Interviewer: What is the target?

Designer: An antibiotic biosynthesis monooxygenase from Propionibacteriales, or possibly one domain of it. Its site combines a strand with a neighbouring helical surface. All structures and outcomes here are computed predictions, not measurements.

Interviewer: The target sequence is MEGHGIVLFVSFTARPGRAQDLQEELLALSEASLREPGCHAYLVHADLEDESRVWLYEHWASEEALHEHDQTAHVAAFVAKLPKLTEAGFDRWETALVRPD

The starting minibinder is SEKRERRRRSLKKYTPEMEEIFDVIEKIEKILEENPNLSEEDRKKLEELLEKAQMIALKLFNEQLDALR

The two are predicted to dock like this:
Amino acid sequence: MEGHGIVLFVSFTARPGRAQDLQEELLALSEASLREPGCHAYLVHADLEDESRVWLYEHWASEEALHEHDQTAHVAAFVAKLPKLTEAGFDRWETALVRPD
Amino acid sequence: SEKRERRRRSLKKYTPEMEEIFDVIEKIEKILEENPNLSEEDRKKLEELLEKAQMIALKLFNEQLDALR
Repeated sequence: MEGHGIVLFVSFTARPGRAQDLQEELLALSEASLREPGCHAYLVHADLEDESRVWLYEHWASEEALHEHDQTAHVAAFVAKLPKLTEAGFDRWETALVRPD
Repeated sequence: SEKRERRRRSLKKYTPEMEEIFDVIEKIEKILEENPNLSEEDRKKLEELLEKAQMIALKLFNEQLDALR
């Protein structure tokens, strides 16, 4: 039960005209990822100011759960689509939830 | 001490190895799309090759992110 987990904030920059396609692919990735035992959250967000920017919020139970996620076929299928969806504008921050005492 | 894991990873450009594997993936996808009359056996073999290429791309992608820290 004890788990600090890892929270990811990810930012993608879609190719011109491909933001909706990127969102759809990320939603498919979210659906598959949420079935993984260690996935607590997998949320896709559209940036309210930059229509080409899509944000992803992930919450994993542990570093092991994230590592297992990064080796899955559904992530591989998504990564294979990245050249068509983005021009490699990708940022990822790893964080930990700060808990009250 | 020197073992420091970076907590932010940015990807600005794919490596040549990533570009090559993406090209392979595209070629396999094109063959599958343009040849709807492939035998079940040949289609399955190409789909298995595609899945393997996708896993290689994922491994290279993760390695590139690690290297950009």

How do they meet?

Designer: The binder's strand pairs with the target's around Phe90 to Glu94, while its two helices cover the target's stretch from Asp70 to Lys84. Each step makes replacements in the parent, the best binder so far.

Interviewer: Rate Arg7→His for predicted binding: helps, hurts, or neutral?

Designer: Neutral, so the parent stays. Both residues hydrogen-bond to target Glu94 backbone to backbone, which needs no particular side chain.

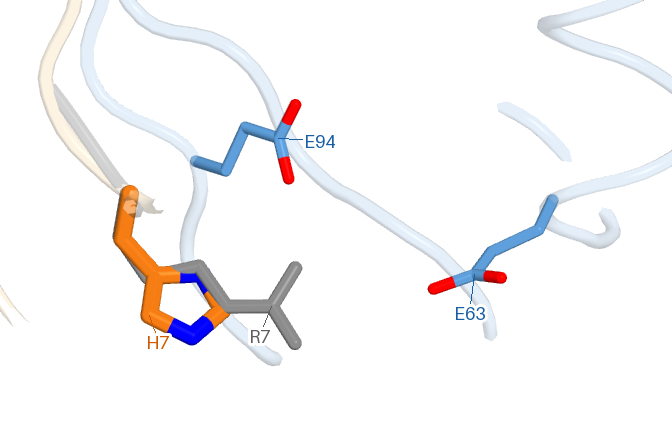
Arg7→His near target Glu63 and Glu94, with the old side chain gray, the new one orange and target residues blue. The close-ups each come from a single predicted structure, whose polar contacts are dashed; the description keeps to bonds found in a majority of the models.

Interviewer: Does Leu58→Arg compromise predicted binding relative to the parent?

Designer: Yes, severely. Leucine on the second helix nestles against target Asp70, Gln71, Val75 and Ala76. With arginine, the binder cannot be placed reliably. A long, charged side chain probably suits this partly hydrophobic pocket poorly.

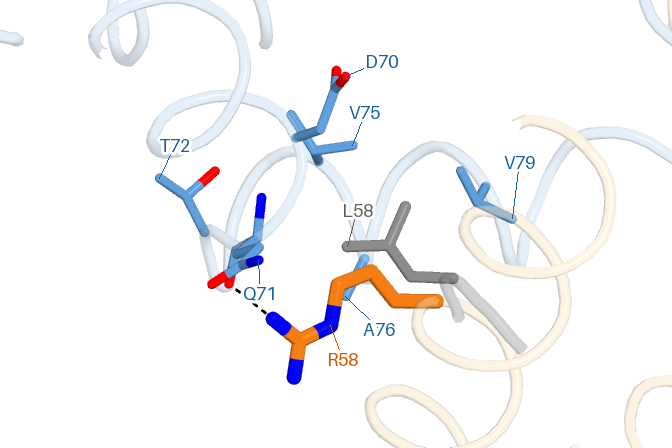
Leu58→Arg near target Asp70, Gln71, Val75 and Ala76.

Interviewer: Is predicted binding preserved, improved, or reduced following Arg8→His?

Designer: Improved, giving a new parent. This strand position trades a salt bridge with target Asp91 for a hydrogen bond, and still rests against target Trp93. A compact polar ring may serve both neighbours better than flexible arginine.

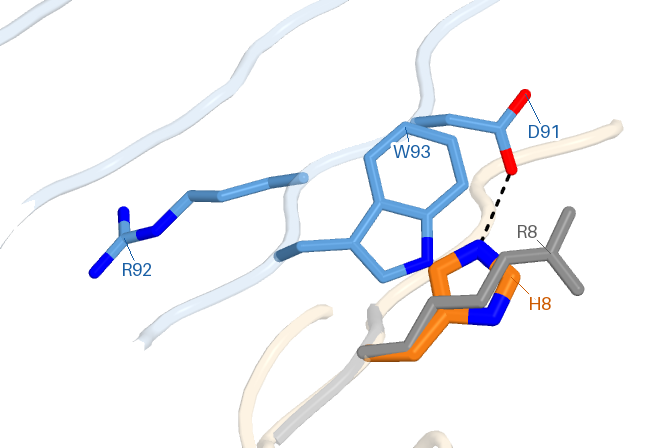
Arg8→His near target Asp91 and Trp93.

Interviewer: Assume Ser10→Asp is introduced. Is binding predicted to drop?

Designer: Yes, it's predicted to drop. Serine on the strand hydrogen-bonds to target Asp91. Aspartate instead puts two negative charges together, and they likely repel.

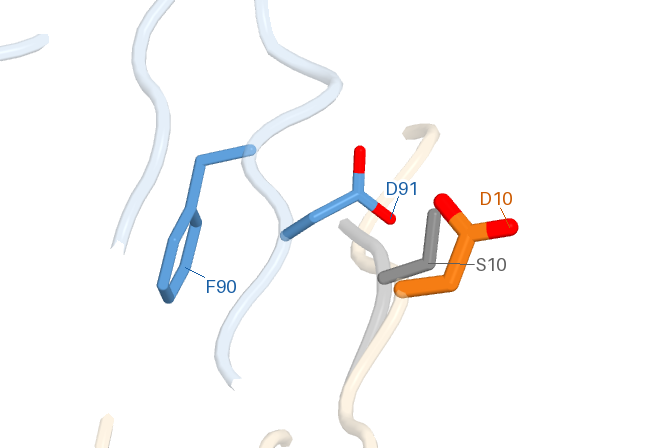
Ser10→Asp near target Phe90 and Asp91.

Interviewer: In your opinion, does Phe22→Tyr + Phe61→Trp push predicted affinity up or down?

Designer: Far down. Tyr22, on the first helix, exchanges packing against target Val79 for a hydrogen bond to its backbone. Trp61, on the second, keeps target Val79, Leu82 and Phe90 and adds Gly89, while binder Tyr14 loses target Ala88. Larger rings may crowd the interface, but either could be responsible.

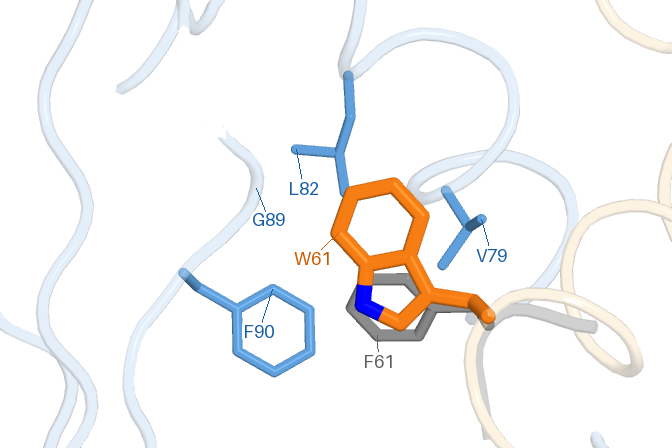
Phe61→Trp near target Val79, Leu82, Gly89 and Phe90.

Interviewer: How do the predictions rate Arg4→Glu + Leu11→Ile + Glu51→Lys?

Designer: It helps, and all three carry forward. Positions 4 and 51 make no lasting target contact before or after. Ile11 keeps the backbone bond to target Phe90 but loses leucine's packing there. Binder Lys12 gains a salt bridge to target Asp91, while binder Ser10 shifts from hydrogen-bonding that residue to resting against it. No single replacement can take the credit.

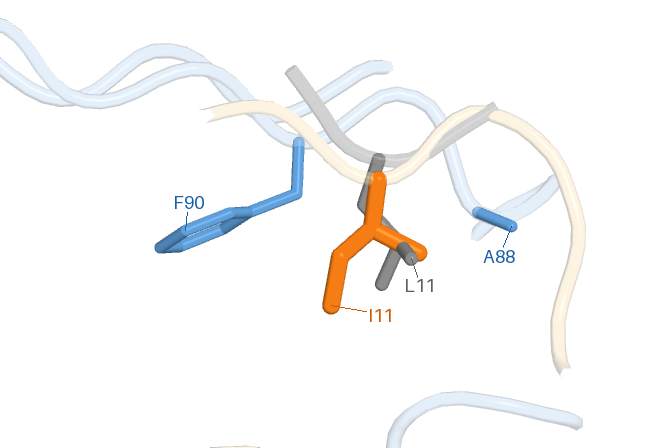
Leu11→Ile near target Ala88 and Phe90.

Interviewer: Does Tyr14→Leu + Ile25→Tyr compromise modelled binding?

Designer: Yes, badly, leaving no trustworthy arrangement of the pair. In the parent, loop residue Tyr14 leans on target Ala88 and helical Ile25 on target Ala80. Shrinking one or enlarging the other may spoil a close fit.

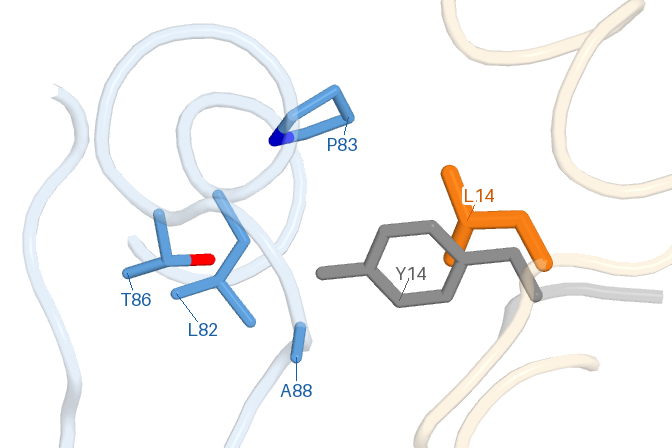
Tyr14→Leu near target Leu82, Pro83 and Ala88.

Interviewer: Following Phe22→Gln + Leu58→Lys, is predicted binding preserved, improved, or reduced?

Designer: Greatly reduced. Gln22 leaves target Val79 and Ala80 and hydrogen-bonds to target Lys81's backbone. Lys58 forms a salt bridge with target Asp70, but binder Asn62 loses its bond to that residue's backbone. New polar links apparently cannot make up for two hydrophobic side chains.

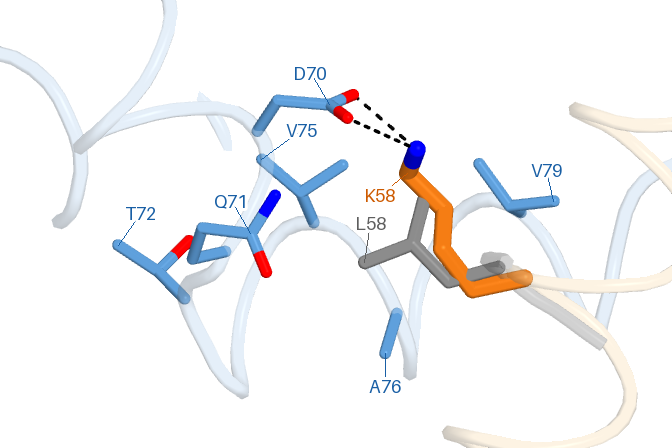
Leu58→Lys near target Asp70, Val75, Ala76 and Val79.

Interviewer: Suppose we introduce Ser10→Asn + Phe61→Glu. Is a drop predicted?

Designer: Yes, a large one, although Asn10 gains a hydrogen bond to target Asp91. Glu61 loses target Leu82 and sets a charge against target Val79 and Phe90. That is the likelier cost, though this step doesn't isolate it.

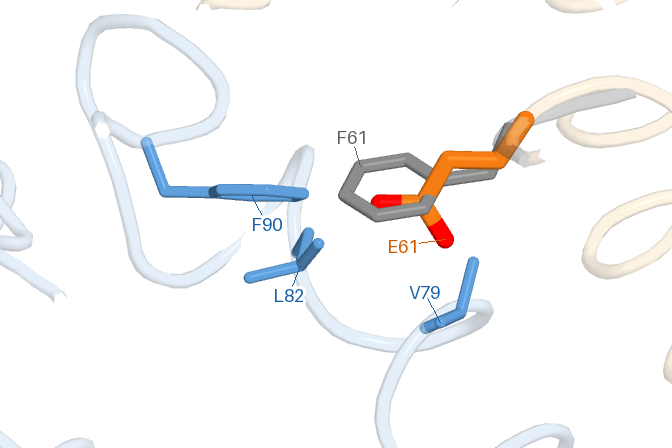
Phe61→Glu near target Val79, Leu82 and Phe90.

Interviewer: Which way does Ile11→Asp + Lys13→Arg + Leu65→Tyr push predicted affinity?

Designer: Sharply down. Asp11 loses the backbone bond to target Phe90, Tyr65 only grazes the ring that leucine lay against, and Arg13 holds no contact. Binder Arg7 and His8 also lose their hydrogen bonds to the target, suggesting that the strand pairing loosens.

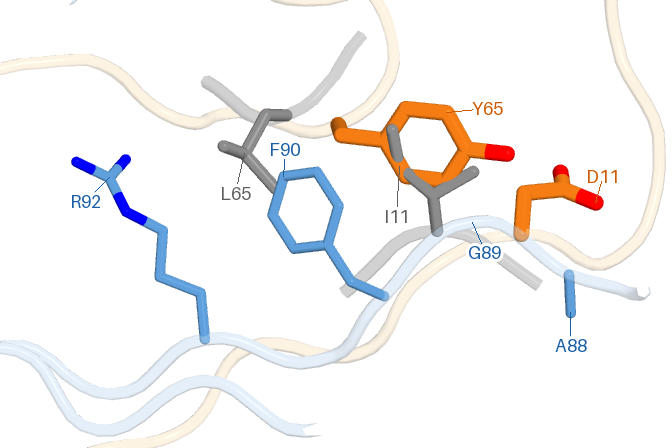
Leu65→Tyr and Ile11→Asp near target Ala88, Phe90 and Arg92.

Interviewer: Rate Lys30→Thr: predicted to help, hurt, or be neutral?

Designer: Neutral, and it isn't kept. Neither side chain at this first-helix position engages the target steadily.

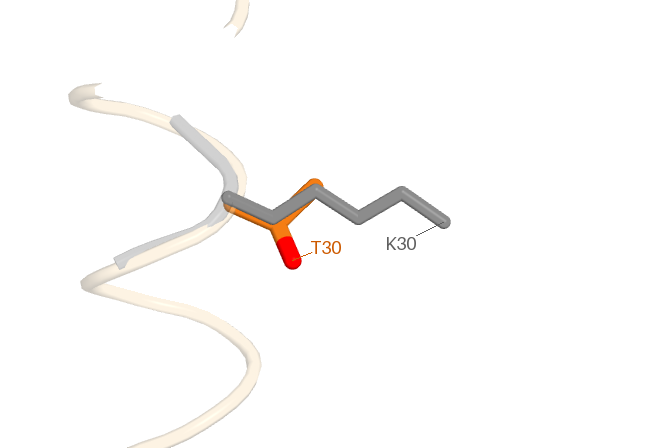
Lys30→Thr, with no target residue close enough to draw.

Interviewer: Does Arg7→Gln compromise predicted binding?

Designer: No, it roughly matches the parent, which stays. Arginine by now also has packing and a salt bridge with target Glu94. Glutamine keeps only the backbone bond, which seems sufficient, as with histidine.

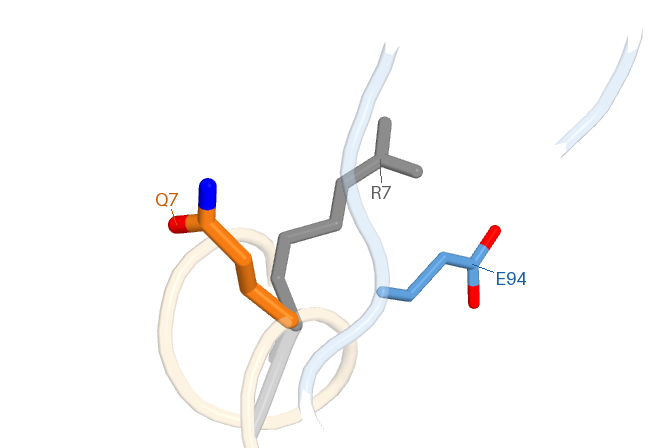
Arg7→Gln near target Glu94.

Interviewer: Is modelled binding preserved, improved, or reduced with Phe22→Met?

Designer: Much reduced. Methionine keeps target Ala80 and Pro83 but misses Val79. Despite some gains elsewhere, binder Gln54 loses target Ala80, and binder Leu58 and Asn62 lose target Asp70. Hydrophobicity alone seems insufficient: the rigid ring may help seat both helices.

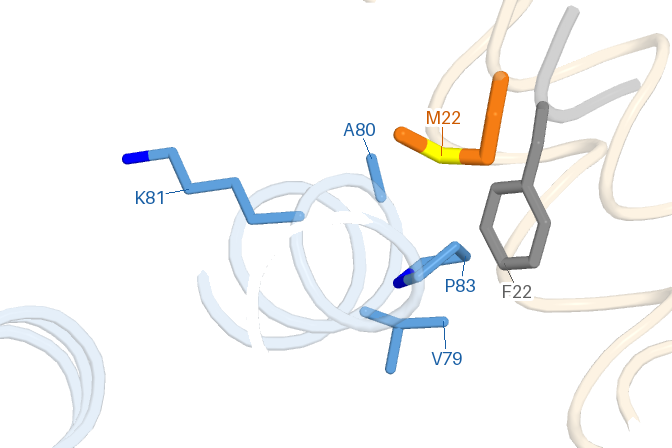
Phe22→Met near target Val79, Ala80 and Pro83.

Interviewer: Assume Lys13→Gly + Phe61→Met. Is binding predicted to fall?

Designer: Yes, it falls. Loop position 13 merely brushes target Ala88 either way. Met61 retains target Val79 and Phe90 but not Leu82. Poorer filling may be the cause, or glycine's added flexibility.

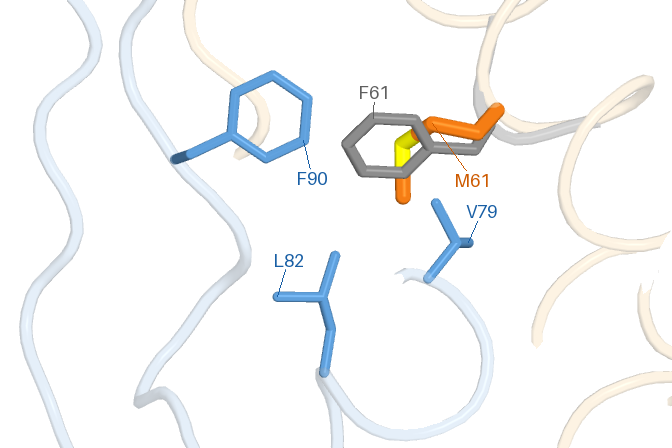
Phe61→Met near target Val79, Leu82 and Phe90.

Interviewer: What's your view of Phe61→Val: predicted affinity up or down?

Designer: Down. Valine reaches target Phe90 but loses Val79 and Leu82, and new contacts from binder Ile11 don't compensate. Made alone, this replacement suggests the hydrophobic patch needs phenylalanine's reach.

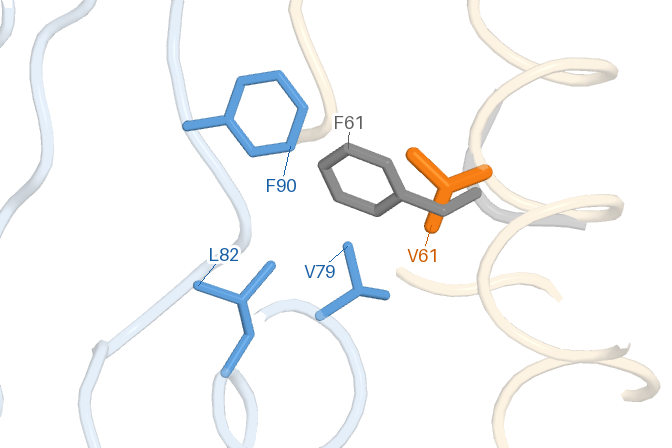
Phe61→Val near target Val79, Leu82 and Phe90.

Interviewer: Rate the predicted effect of Ile11→Tyr + Val24→Phe + Met55→Lys.

Designer: It hurts greatly. Tyr11 adds a backbone bond to target Gly89 and packing with Phe90. Position 24 stays out of contact, and Lys55 skims only target Ala76, where methionine also skimmed Gln71 to Ala73. Binder Lys12 loses its salt bridge, but the contacts don't explain so large a drop.

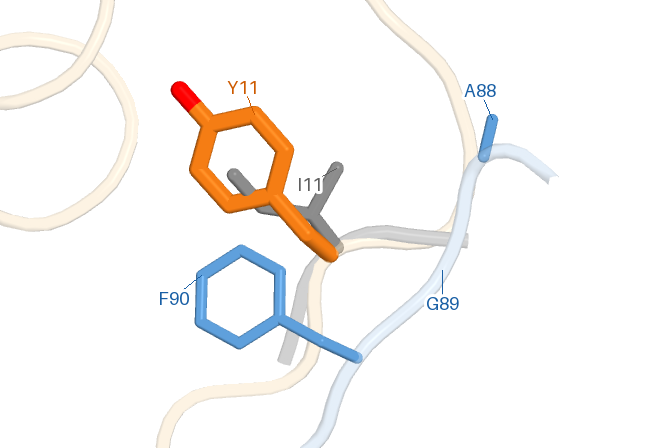
Ile11→Tyr near target Gly89 and Phe90.

Interviewer: Is predicted binding compromised by Phe22→Leu + Gln54→Lys?

Designer: Yes, heavily. Leu22 misses target Val79, as methionine did. Lys54, on the second helix, keeps target Ala76 and Ala80 but loses Ala77. Losing the ring could be enough, though lysine may contribute.

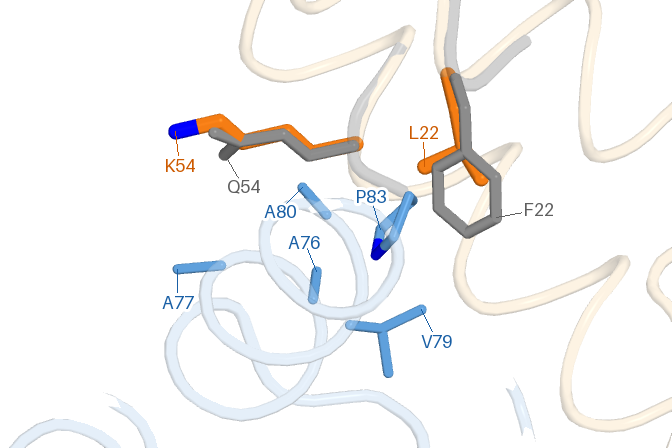
Phe22→Leu and Gln54→Lys near target Ala76, Ala77, Val79, Ala80 and Pro83.

Interviewer: After His8→Trp + Leu58→Ile, is predicted binding preserved, improved, or reduced?

Designer: Reduced drastically, with no dependable placement to inspect. Bulky tryptophan may not fit histidine's spot by target Asp91 and Trp93, or isoleucine's branching near the backbone may misfit leucine's pocket.

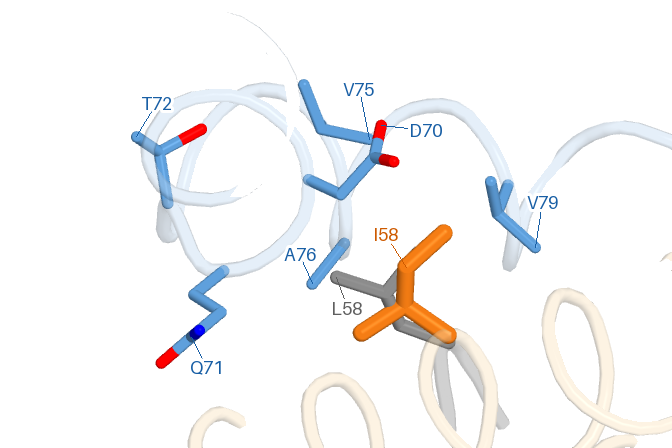
Leu58→Ile near target Asp70, Gln71, Val75 and Ala76.

Interviewer: Assume Met18→Leu + Leu68→Ser. Is binding predicted to drop?

Designer: No, it's predicted to rise, and both are kept. Neither helical position has a steady target contact, before or after. Binder Leu65 gains target Arg92 while binder Leu58 loses target Asp70. The benefit may be indirect, since the contacts leave it unexplained.

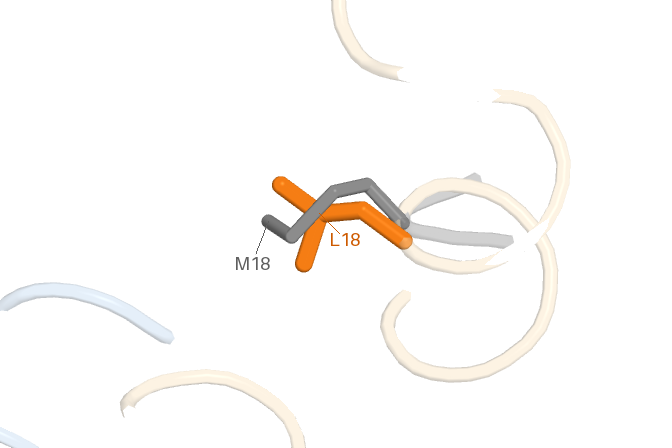
Met18→Leu, with no target residue near enough to draw.

Interviewer: Which design comes out best overall?

Designer: The one carrying Arg4→Glu + Arg8→His + Leu11→Ile + Met18→Leu + Glu51→Lys + Leu68→Ser. It is predicted to bind far better than the start, with a confidently modelled interface.

Its sequence is SEKEERRHRSIKKYTPELEEIFDVIEKIEKILEENPNLSEEDRKKLEELLKKAQMIALKLFNEQLDASR

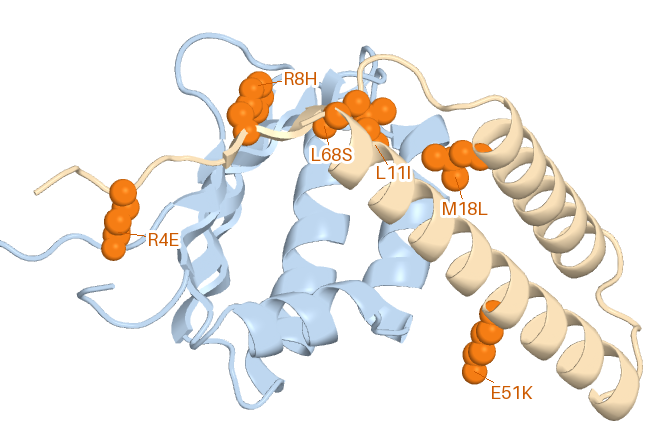
The final complex, with the target pale blue, the binder pale orange and side chains that differ from the start as orange spheres.

Interviewer: What does this target want from a binder?

Designer: The predictions favor backbone pairing from binder positions 7, 9 and 11 to the target's strand. Position 7 tolerates several polar side chains. Position 8 favors histidine over arginine, and position 10 serine over aspartate, both beside target Asp91.

On the helices, they favor binder Phe22 over target Val79, Ala80 and Pro83, binder Leu58 against target Val75 and Ala76, and binder Phe61 spanning target Val79, Leu82 and Phe90. Binder Tyr14, Ile25, Gln54 and Leu65 look worth keeping, though they change only in combinations.

Avoid negative charge facing target Asp91, and charged or reshaped side chains at the three hydrophobic anchors, where even an added hydrogen bond or salt bridge doesn't rescue predicted binding.